# Mutating a nanobody against a Penicillium S33 protein

The target is a serine aminopeptidase S33 domain-containing protein from Penicillium.

Target sequence: MSFGGTVSACSAAVDRRPKAVVMVCPLFSYVQPHKADKAYALLIKDRVSQLRKNEPLSIAPFTPKGDNPIGMGGAGGPGGIEAYNLMKAASELGHTDYRDRLTLQTYQKLAMFRPMEYMNMVKAPVMMIIPELDDISPVSEQREALSRVKGFKREYLAKGKGHLNIATGDGSAEMVAATVDFLEATLEGTLE

Starting nanobody, numbered sequentially along the chain: QVQLQESGGGLVQAGGSLRLSCAASGRTRSILIMGWFRQAPGKEREFVAAIFPRNGFTYDADSVKGRFAISRDNAKNTVYLQMNSLKPEDTAVYYCAAQVRYTTVKEPEDYDYWGQGTQVTVSS

Computed backbone of the complex, before any changes:
């Protein structure tokens, strides 16, 4: 799902043991072009500060307005506000393992991650589940990434779904059934 | 590339039963989802039932739940609609449809291939 979807695809680009890859609303863009120069300047300043023995700077991935401070995902859209509210609710539950901030060096590593460039190396069958209304991971980028897969591929368009509600509510049972059908066809060797 | 042929329609008394058949031919291995729709005069085409033929998962419209059952015979590339406890409001042309891509199962615009339809008439 999301970042985990692109990590799975990139692993399958070189690891031949997986029999299939299913990506759910995969995220391909980690720094938006119009924010990149400011983001990189801040990332470098933080790394230099750490060489001077200062603690790493960390930030929340979403503001209350749904914006990502360094341009990860959507900017100011309903999906970003939903993500903020979800993370706030998770933080308020008080679980000691939950973190609501990322270090800037984590964002630096994500900015260098180019999963789009590895999609043509995936040989295993790929199913991509695309939320029609995804404004955190642009639908056009998900489709471009799928178009680069040279092996067997399938799109599932989740109509009326956004980035965060794809696995719940109306239509989610059909999405799960389609996913099971794809996996069974893969194991049977009957993909068409 | 995929052809669908319905059969089994006709005139039946209220409370009776019919079984519709839909035989698929052509590139049948590309079929991912099969569905039944119906259209009464002056009404929009309405979802009845759908099936994933590979795994047998089924979906029924609320209006027919408990009365109609979709099933498959993969050896014959055929799906069936068993219609029980028929009512005059079930009178319609019944269409078989197939998807060769994954998306939602209840929307007519998501189906890529359609049969010609078979008339079901339920008399009182």
């Amino acid at each position: 799902m999301s970042f985990g979807g692109t990590v799975s695809a990139c692993s399958a680009a070189v690891d031949r043991r997986p029999k299939a890859v299913v990506m759910v609303c995969p995220l391909f863009s980690y720094v938006q072009p119009h924010k990149a120069d400011k983001a990189y300047a801040l990332l470098i300043k933080d790394r230099v500060s750490q060489l001077r023995k200062n603690e790493p700077l960390s930030i929340a991935p979403f503001t209350p307005k749904g914006d990502n401070p360094i341009g990860m995902g959507g900017a100011g859209g309903p999906g970003g506000i939903e993500a903020y509210n979800l993370m706030k609710a998770a933080s308020e539950l008080g679980h000691t393992d939950y973190r609501d901030r990322l270090t800037l060096q984590t964002y630096q590593k994500l900015a260098m991650f180019r999963p789009m460039e590895y999609m043509n190396m995936v040989k295993a069958p790929v199913m991509m589940i695309i939320p029609e209304l995804d404004d955190i991971s642009p639908v056009s980028e998900q489709r471009e990434a799928l178009s680069r897969v040279k092996g067997f591929k399938r799109e599932y368009l989740a109509k009326g779904k956004g980035h965060l509600n794809i696995a719940t509510g109306d239509g989610s049972a059909e999405m799960v059934a389609a996913t099971v059908d794809f996996l069974e066809a893969t194991l049977e060797g009957t993909l068409e | 590339q995929v052809q669908l042929q319905e059969s089994g329609g006709g005139l039946v008394q209220a409370g009776g039963s019919l079984r519709l058949s839909c035989a698929a031919s052509g590139r049948t291995r590309s079929i991912l989802i099969m569905g039944w729709f119906r259209q009464a005069p002056g009404k929009e085409r309405e979802f009845v039932a759908a099936i994933f033929p590979r795994n047998g998962f089924t979906y029924d419209a609320d209006s027919v739940k408990g009365r109609f059952a979709i099933s498959r015979d993969n050896a014959k590339n055929t799906v069936y609609l068993q219609m029980n406890s028929l009512k005059p409001e079930d009178t319609a042309v019944y269409y078989c449809a197939a998807q060769v891509r994954y998306t939602t199962v209840k929307e007519p615009e998501d189906y890529d291939y359609w049969g010609q339809g078979t008339q079901v008439t339920v008399s009182s």

All structures and binding effects here come from computation, not from measurement.

## 1. Y59M + T103S

Is the starting binder improved by Y59M + T103S? The prediction says so.

In CDR2, Tyr59 lies against target Ala173, Glu174 and Ala177 and hydrogen-bonds to the Ala173 backbone, whereas Met59 keeps only the Glu174 contact. In CDR3, Ser103 loses threonine's hydrogen bond to the backbone of target Leu157. Meanwhile, binder Asn55 gains a hydrogen bond to the target's Ala177 backbone, and binder Phe57 shifts from target Val180 to Ala173. CDR2 may sit better on this helix, though neither mutation can be credited alone. This mutant becomes the parent, the best design so far and the base for further mutations.

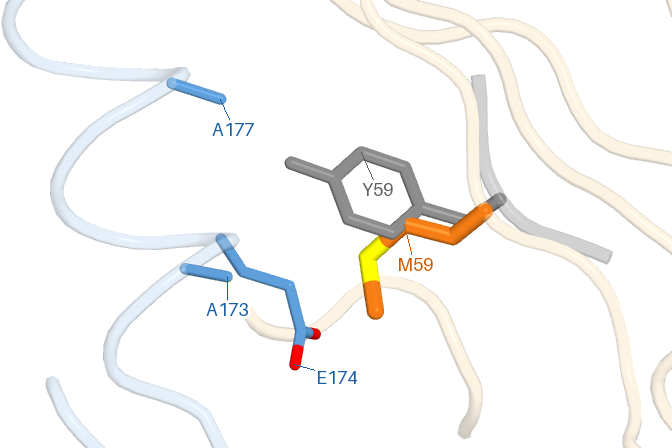
Y59M beside target Ala173, Glu174 and Ala177, with the old side chain gray, the new one orange and target residues blue. Throughout, dashed lines are the polar contacts of just the one model drawn; the description keeps to bonds found in a majority of the models.

## 2. L32I + D110W

Say we engineer L32I + D110W into the parent. Gain, loss, or no real change in binding? A predicted loss.

Binder Asp110 in CDR3 forms a salt bridge with target Lys159, which the uncharged tryptophan merely grazes. CDR1 residue 32 hardly reaches the target in either form, and binder Tyr102 loses contact with target Met127. The missing charge pair is the likeliest cause. Neither mutation is kept.

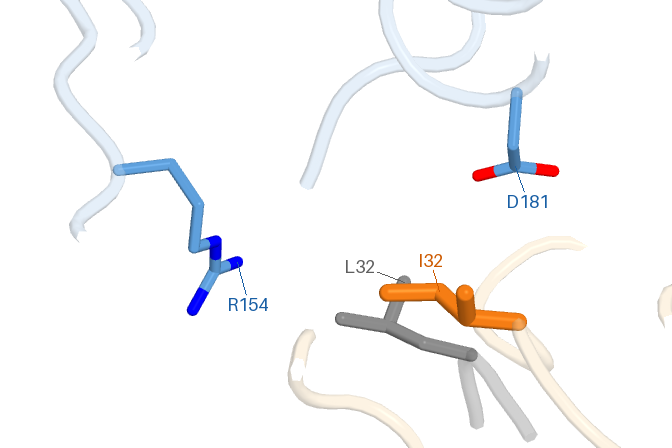
L32I near target Arg154 and Asp181.

## 3. V105K

Following V105K, how does the mutant compare with the parent? It is predicted to bind comparably.

In CDR3, Val105 rests on target Glu174. Lys105 lies against target Lys159 instead and forms no salt bridge with the glutamate. Binder Thr104 moves from target Lys159 to Tyr156, while binder Leu32 and Phe57 pick up target Arg154 and Glu174, respectively. These exchanges seem to cancel, and the parent stays.

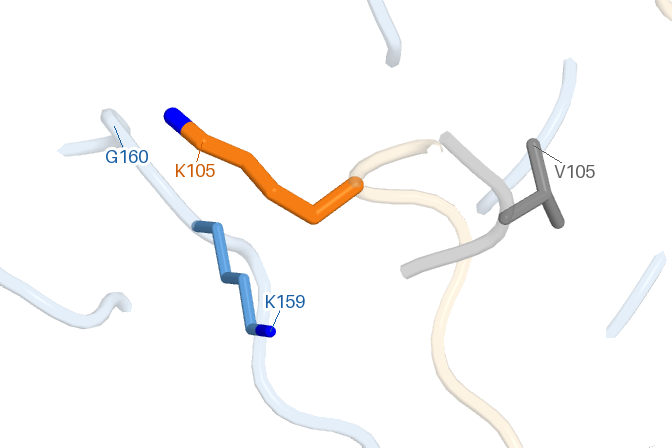
V105K near target Lys159 and Gly160, with the old binder laid onto the new pose.

## 4. L32D + V105N

Does L32D + V105N improve the binder? It appears not; predicted binding worsens sharply.

The mutant cannot be placed reliably on the target, so only the parent offers clues. There, binder Leu32 skims target Arg154 and Asp181, and binder Val105 touches target Glu174. An aspartate near Asp181 could be repelled, and asparagine could spoil a nonpolar contact. Both mutations are dropped.

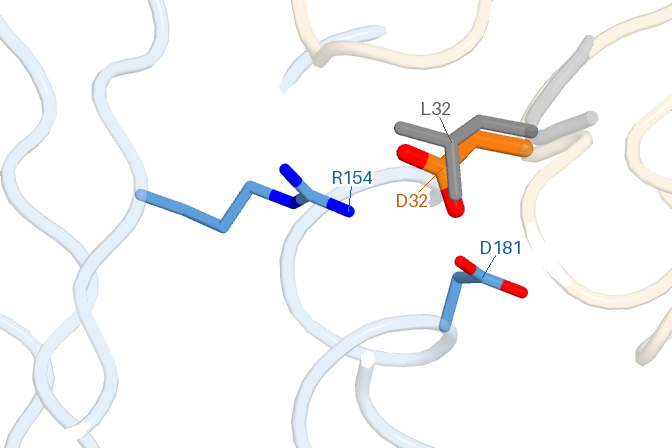
L32D near target Arg154 and Asp181.

## 5. S103A

Suppose we introduce S103A. Is the result a gain, a loss, or no real change? A computed loss.

Binder Ser103 lightly brushes target Tyr156, Leu157 and Lys159, while alanine brushes only Tyr156. A hydroxyl may suit the polar backbone of this strand, but such faint contacts do not fully explain the result. Serine stays.

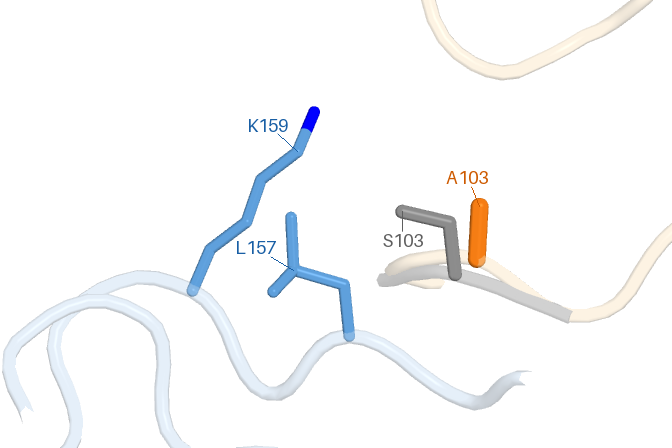
S103A beside target Leu157 and Lys159.

## 6. S30Y + F52P

With S30Y + F52P, how does binding compare with the parent's? It is predicted to be far worse.

In the parent, CDR2's Phe52 covers target Ala177 and Ala178, while CDR1's Ser30 scarcely meets target Glu192. No dependable model of the mutant complex emerges. Proline may uncover the alanines or distort the loop, although the bulky Tyr30 could also contribute. The pair is discarded.

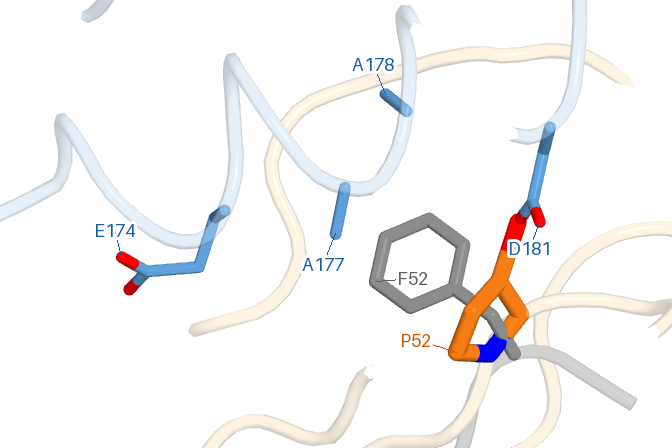
F52P beside target Glu174, Ala177, Ala178 and Asp181.

## 7. V105P + E107Y

Is the binder improved by V105P + E107Y? It appears so in the prediction.

Binder Pro105 keeps valine's contact with target Glu174. Binder Glu107 has no stable partner, but Tyr107 leans on target Lys159. Binder Ser103 and Thr104 gain hydrogen bonds to the target backbone at Leu157 and Lys159, respectively, and binder Phe57 reaches target Glu174. Proline may steady CDR3 while the aromatic ring covers the lysine's hydrocarbon stem. Their shares are unknown, and both enter the parent.

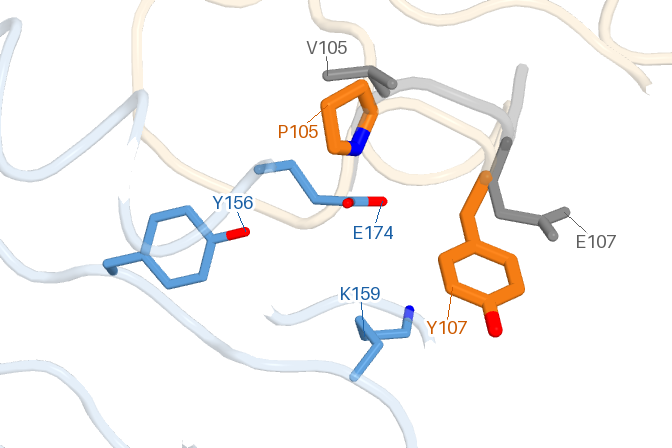
V105P + E107Y with target Tyr156, Lys159 and Glu174.

## 8. R29T

Say we make R29T. Does binding rise, fall, or hold? It is predicted to hold.

In CDR1, Arg29 forms a salt bridge with target Glu192, and threonine substitutes a hydrogen bond. A charge pair with this last residue of the target chain therefore seems dispensable. The parent keeps arginine.

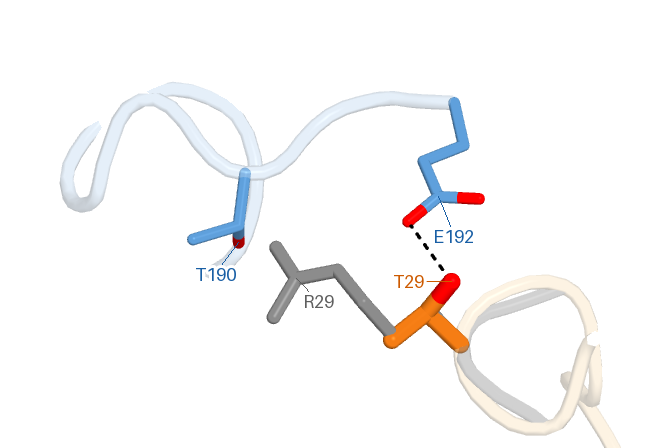
R29T near target Thr190 and Glu192.

## 9. F57Y

After F57Y, how does the mutant stand against the parent? Its modelled binding is similar.

Either ring at this CDR2 position lies across target Ala173, Glu174 and Ala177. The shared aromatic face probably does the work, with the hydroxyl adding no evident interaction. Phe57 is retained.

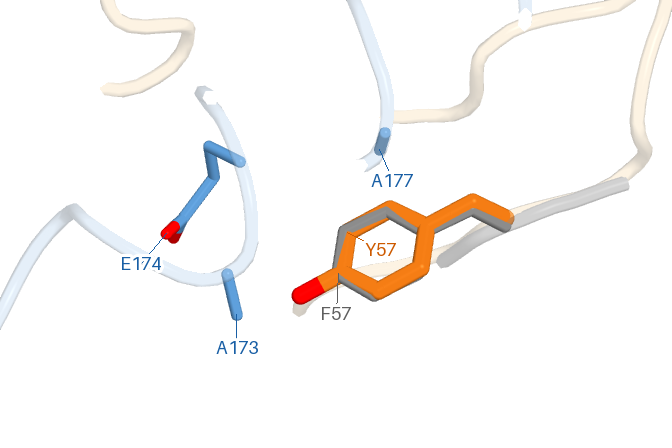
F57Y beside target Ala173, Glu174 and Ala177.

## 10. Y107F

Does Y107F make a better binder? It appears not; predicted binding is essentially unchanged.

Binder Phe107 rests on target Lys159 just as tyrosine does, suggesting that this contact has no need of the hydroxyl. Tyr107 remains.

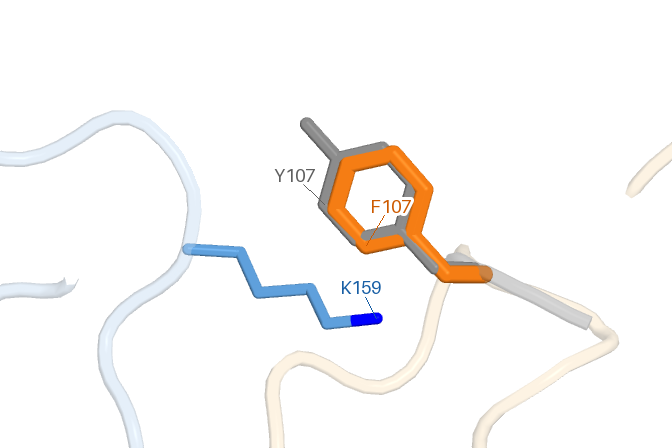
Y107F beside target Lys159.

## 11. R29K

Suppose we build in R29K. Gain, loss, or no real change? No real change is predicted.

Binder Lys29 still touches target Glu192 but lacks arginine's salt bridge. As with threonine, losing that bridge seems to cost little. The parent is unchanged.

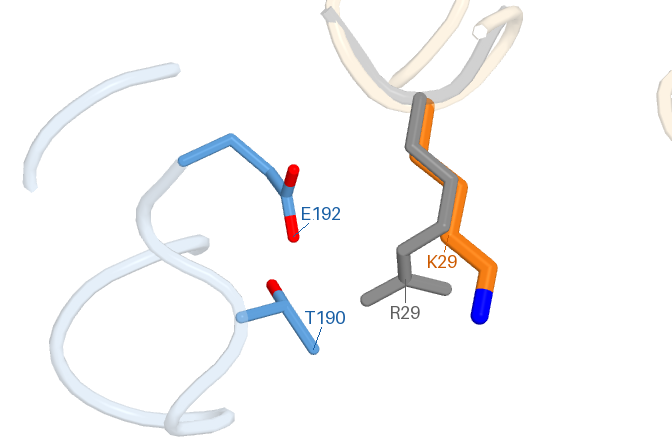
R29K near target Thr190 and Glu192.

## 12. R54Y + T104Y

Following R54Y + T104Y, how does the mutant compare? It is expected to bind far worse than the parent.

In the parent, CDR2's Arg54 touches target Ala185 and forms a salt bridge with target Asp181, while CDR3's Thr104 hydrogen-bonds to the target's Lys159 backbone. Tyrosine removes the charge at one site and may crowd the other. The mutant's placement is too uncertain to show which matters more, and neither mutation is kept.

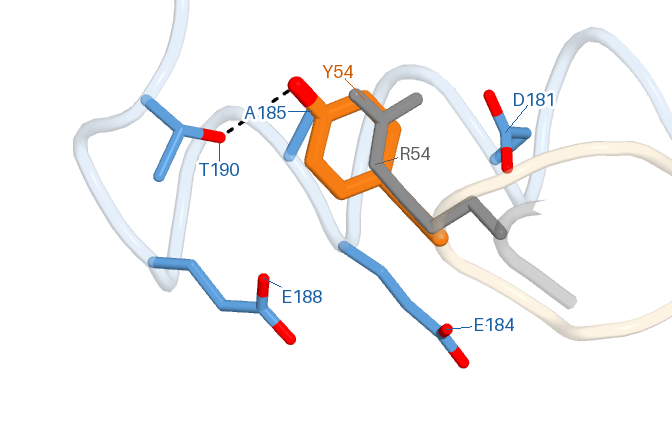
R54Y near target Asp181, Glu184, Ala185 and Glu188.

## 13. D110E

Is the binder improved by D110E? The computed result says it is.

Both acids at binder position 110 contact target Lys159 and form a salt bridge with it, so the contacts alone do not explain the gain. Glutamate's extra methylene may let the charges meet with less strain. Glu110 joins the parent.

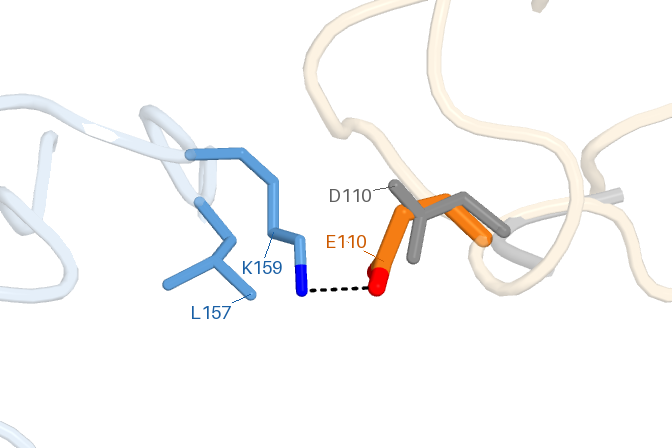
D110E near target Leu157 and Lys159.

## 14. F52L + Q99K

Say we engineer in F52L + Q99K. Does binding gain, lose, or stay level? A gain is predicted.

Binder Leu52 covers target Ala177 and Ala178 as phenylalanine does, so this patch appears not to need a ring. CDR3 residue 99 makes no lasting target contact as glutamine or lysine. The side chains of binder Ser103 and Thr104 lose hydrogen bonds to the target's Leu157 backbone, though Ser103 now nestles against that residue. These contacts give no clear reason for the gain, and both mutations go forward together.

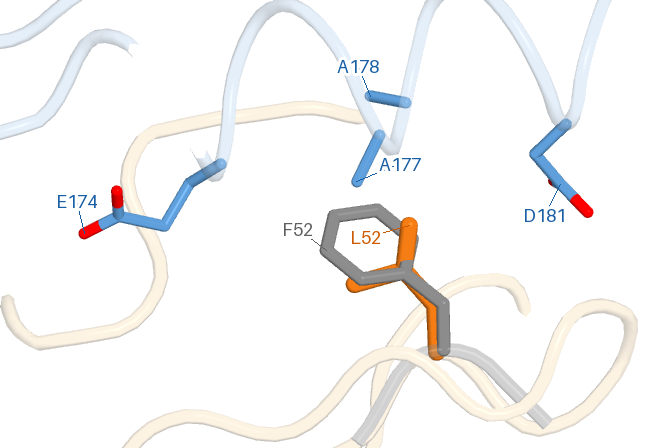
F52L beside target Glu174, Ala177, Ala178 and Asp181.

## 15. R29G + Y102H

With R29G + Y102H, how does the mutant fare against the parent? Its predicted binding is much weaker.

In CDR3, Tyr102 reaches between the target's strands (Met127, Arg154, Tyr156) and helix (Ala178, Asp181, Phe182), hydrogen-bonding to Asp181 and the Phe182 backbone. The smaller histidine keeps target Arg154, Tyr156 and a backbone hydrogen bond with Leu157, but loses Met127 and the helix. Binder Gly29 gives up the salt bridge to target Glu192, while binder Arg54 gains one to target Glu188.

Since other mutations at position 29 are tolerated, Y102H is the stronger suspect, although glycine is not tested alone. The parent stands.

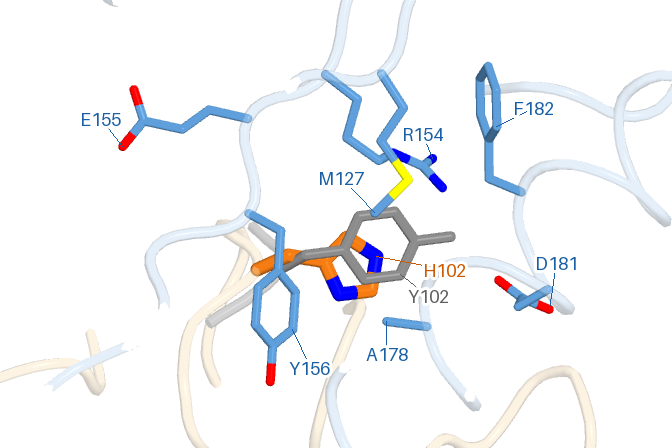
Y102H among target Met127, Arg154, Tyr156, Ala178, Asp181 and Phe182.

## 16. L52I + R54K

Does L52I + R54K improve the binder? It appears not; modelled binding falls steeply.

Binder Ile52 keeps target Ala177 and Ala178 and adds Asp181. Binder Lys54 still touches target Asp181 but, despite its positive charge, loses the salt bridge. Elsewhere, binder Tyr102 no longer presses on target Phe182, and binder Leu32 gains contact with target Arg154. This pair alone cannot show which mutation is responsible, and it is not adopted.

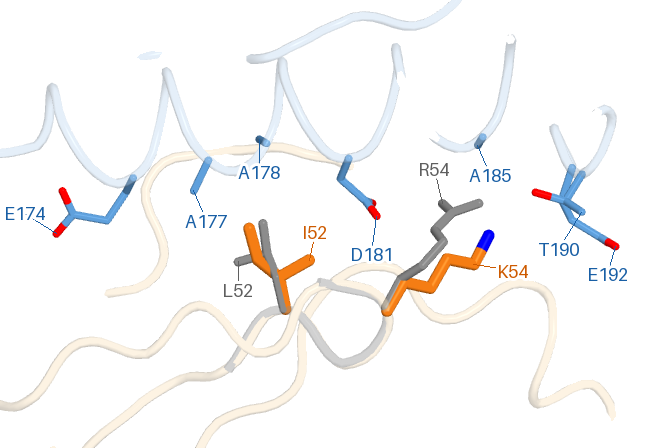
L52I + R54K near target Ala177, Ala178, Asp181 and Ala185.

## 17. L52I

Say we make L52I alone. Gain, loss, or no real change? No real change in predicted binding.

Binder Ile52 again adds target Asp181 to leucine's contacts with Ala177 and Ala178, now without penalty. That points to R54K as the source of the previous loss, at least alongside isoleucine. Arginine's longer reach and broad guanidinium group may engage target Asp181 in a way lysine cannot. Leu52 stays.

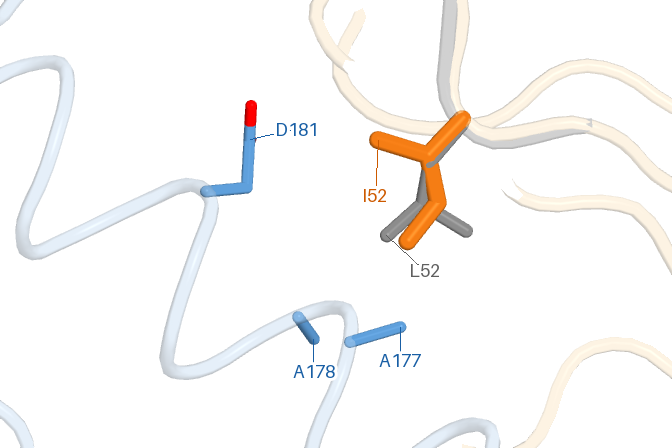
L52I beside target Ala177, Ala178 and Asp181.

## What this target wants from a binder

The best design is mutant 14, which carries F52L + Y59M + Q99K + T103S + V105P + E107Y + D110E. It is predicted to bind far better than the starting nanobody, and its interface is modelled with confidence.

Final sequence: QVQLQESGGGLVQAGGSLRLSCAASGRTRSILIMGWFRQAPGKEREFVAAILPRNGFTMDADSVKGRFAISRDNAKNTVYLQMNSLKPEDTAVYYCAAKVRYSTPKYPEEYDYWGQGTQVTVSS

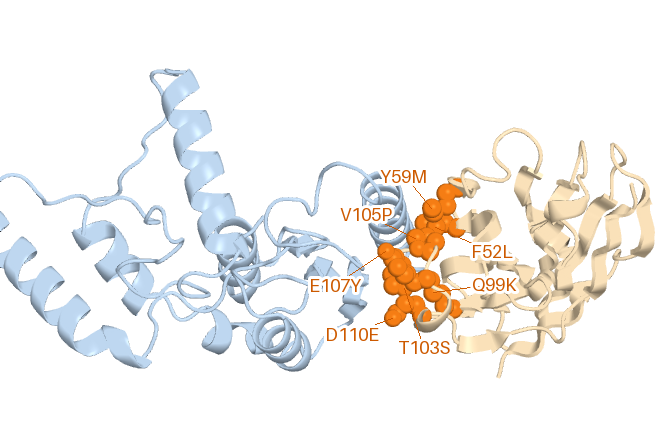
The final complex, with the target pale blue, the binder pale orange and side chains that differ from the start as orange spheres.

Between the target's helix and strands, the predictions favor tyrosine at binder position 102, with arginine at binder position 54 pairing with target Asp181. Along the alanine-rich helix face, they favor nonpolar cover from the binder: leucine or isoleucine at 52 and phenylalanine or tyrosine at 57. Binder Met59 and Pro105 rest on target Glu174, though each is tested only as part of a pair.

Around target Lys159, the predictions favor an acid at binder position 110, glutamate over aspartate, and either tyrosine or phenylalanine at 107. Beside target Leu157, they prefer serine to alanine at binder position 103, while binder Thr104 hydrogen-bonds to the target backbone. Binder position 29 is more permissive, accepting arginine, lysine or threonine.

The predictions argue against replacing binder Arg54, even with lysine. On the less certain evidence of paired mutations, they also disfavor histidine at 102, proline at 52, aspartate at 32, and bulky aromatics at 104 or 110.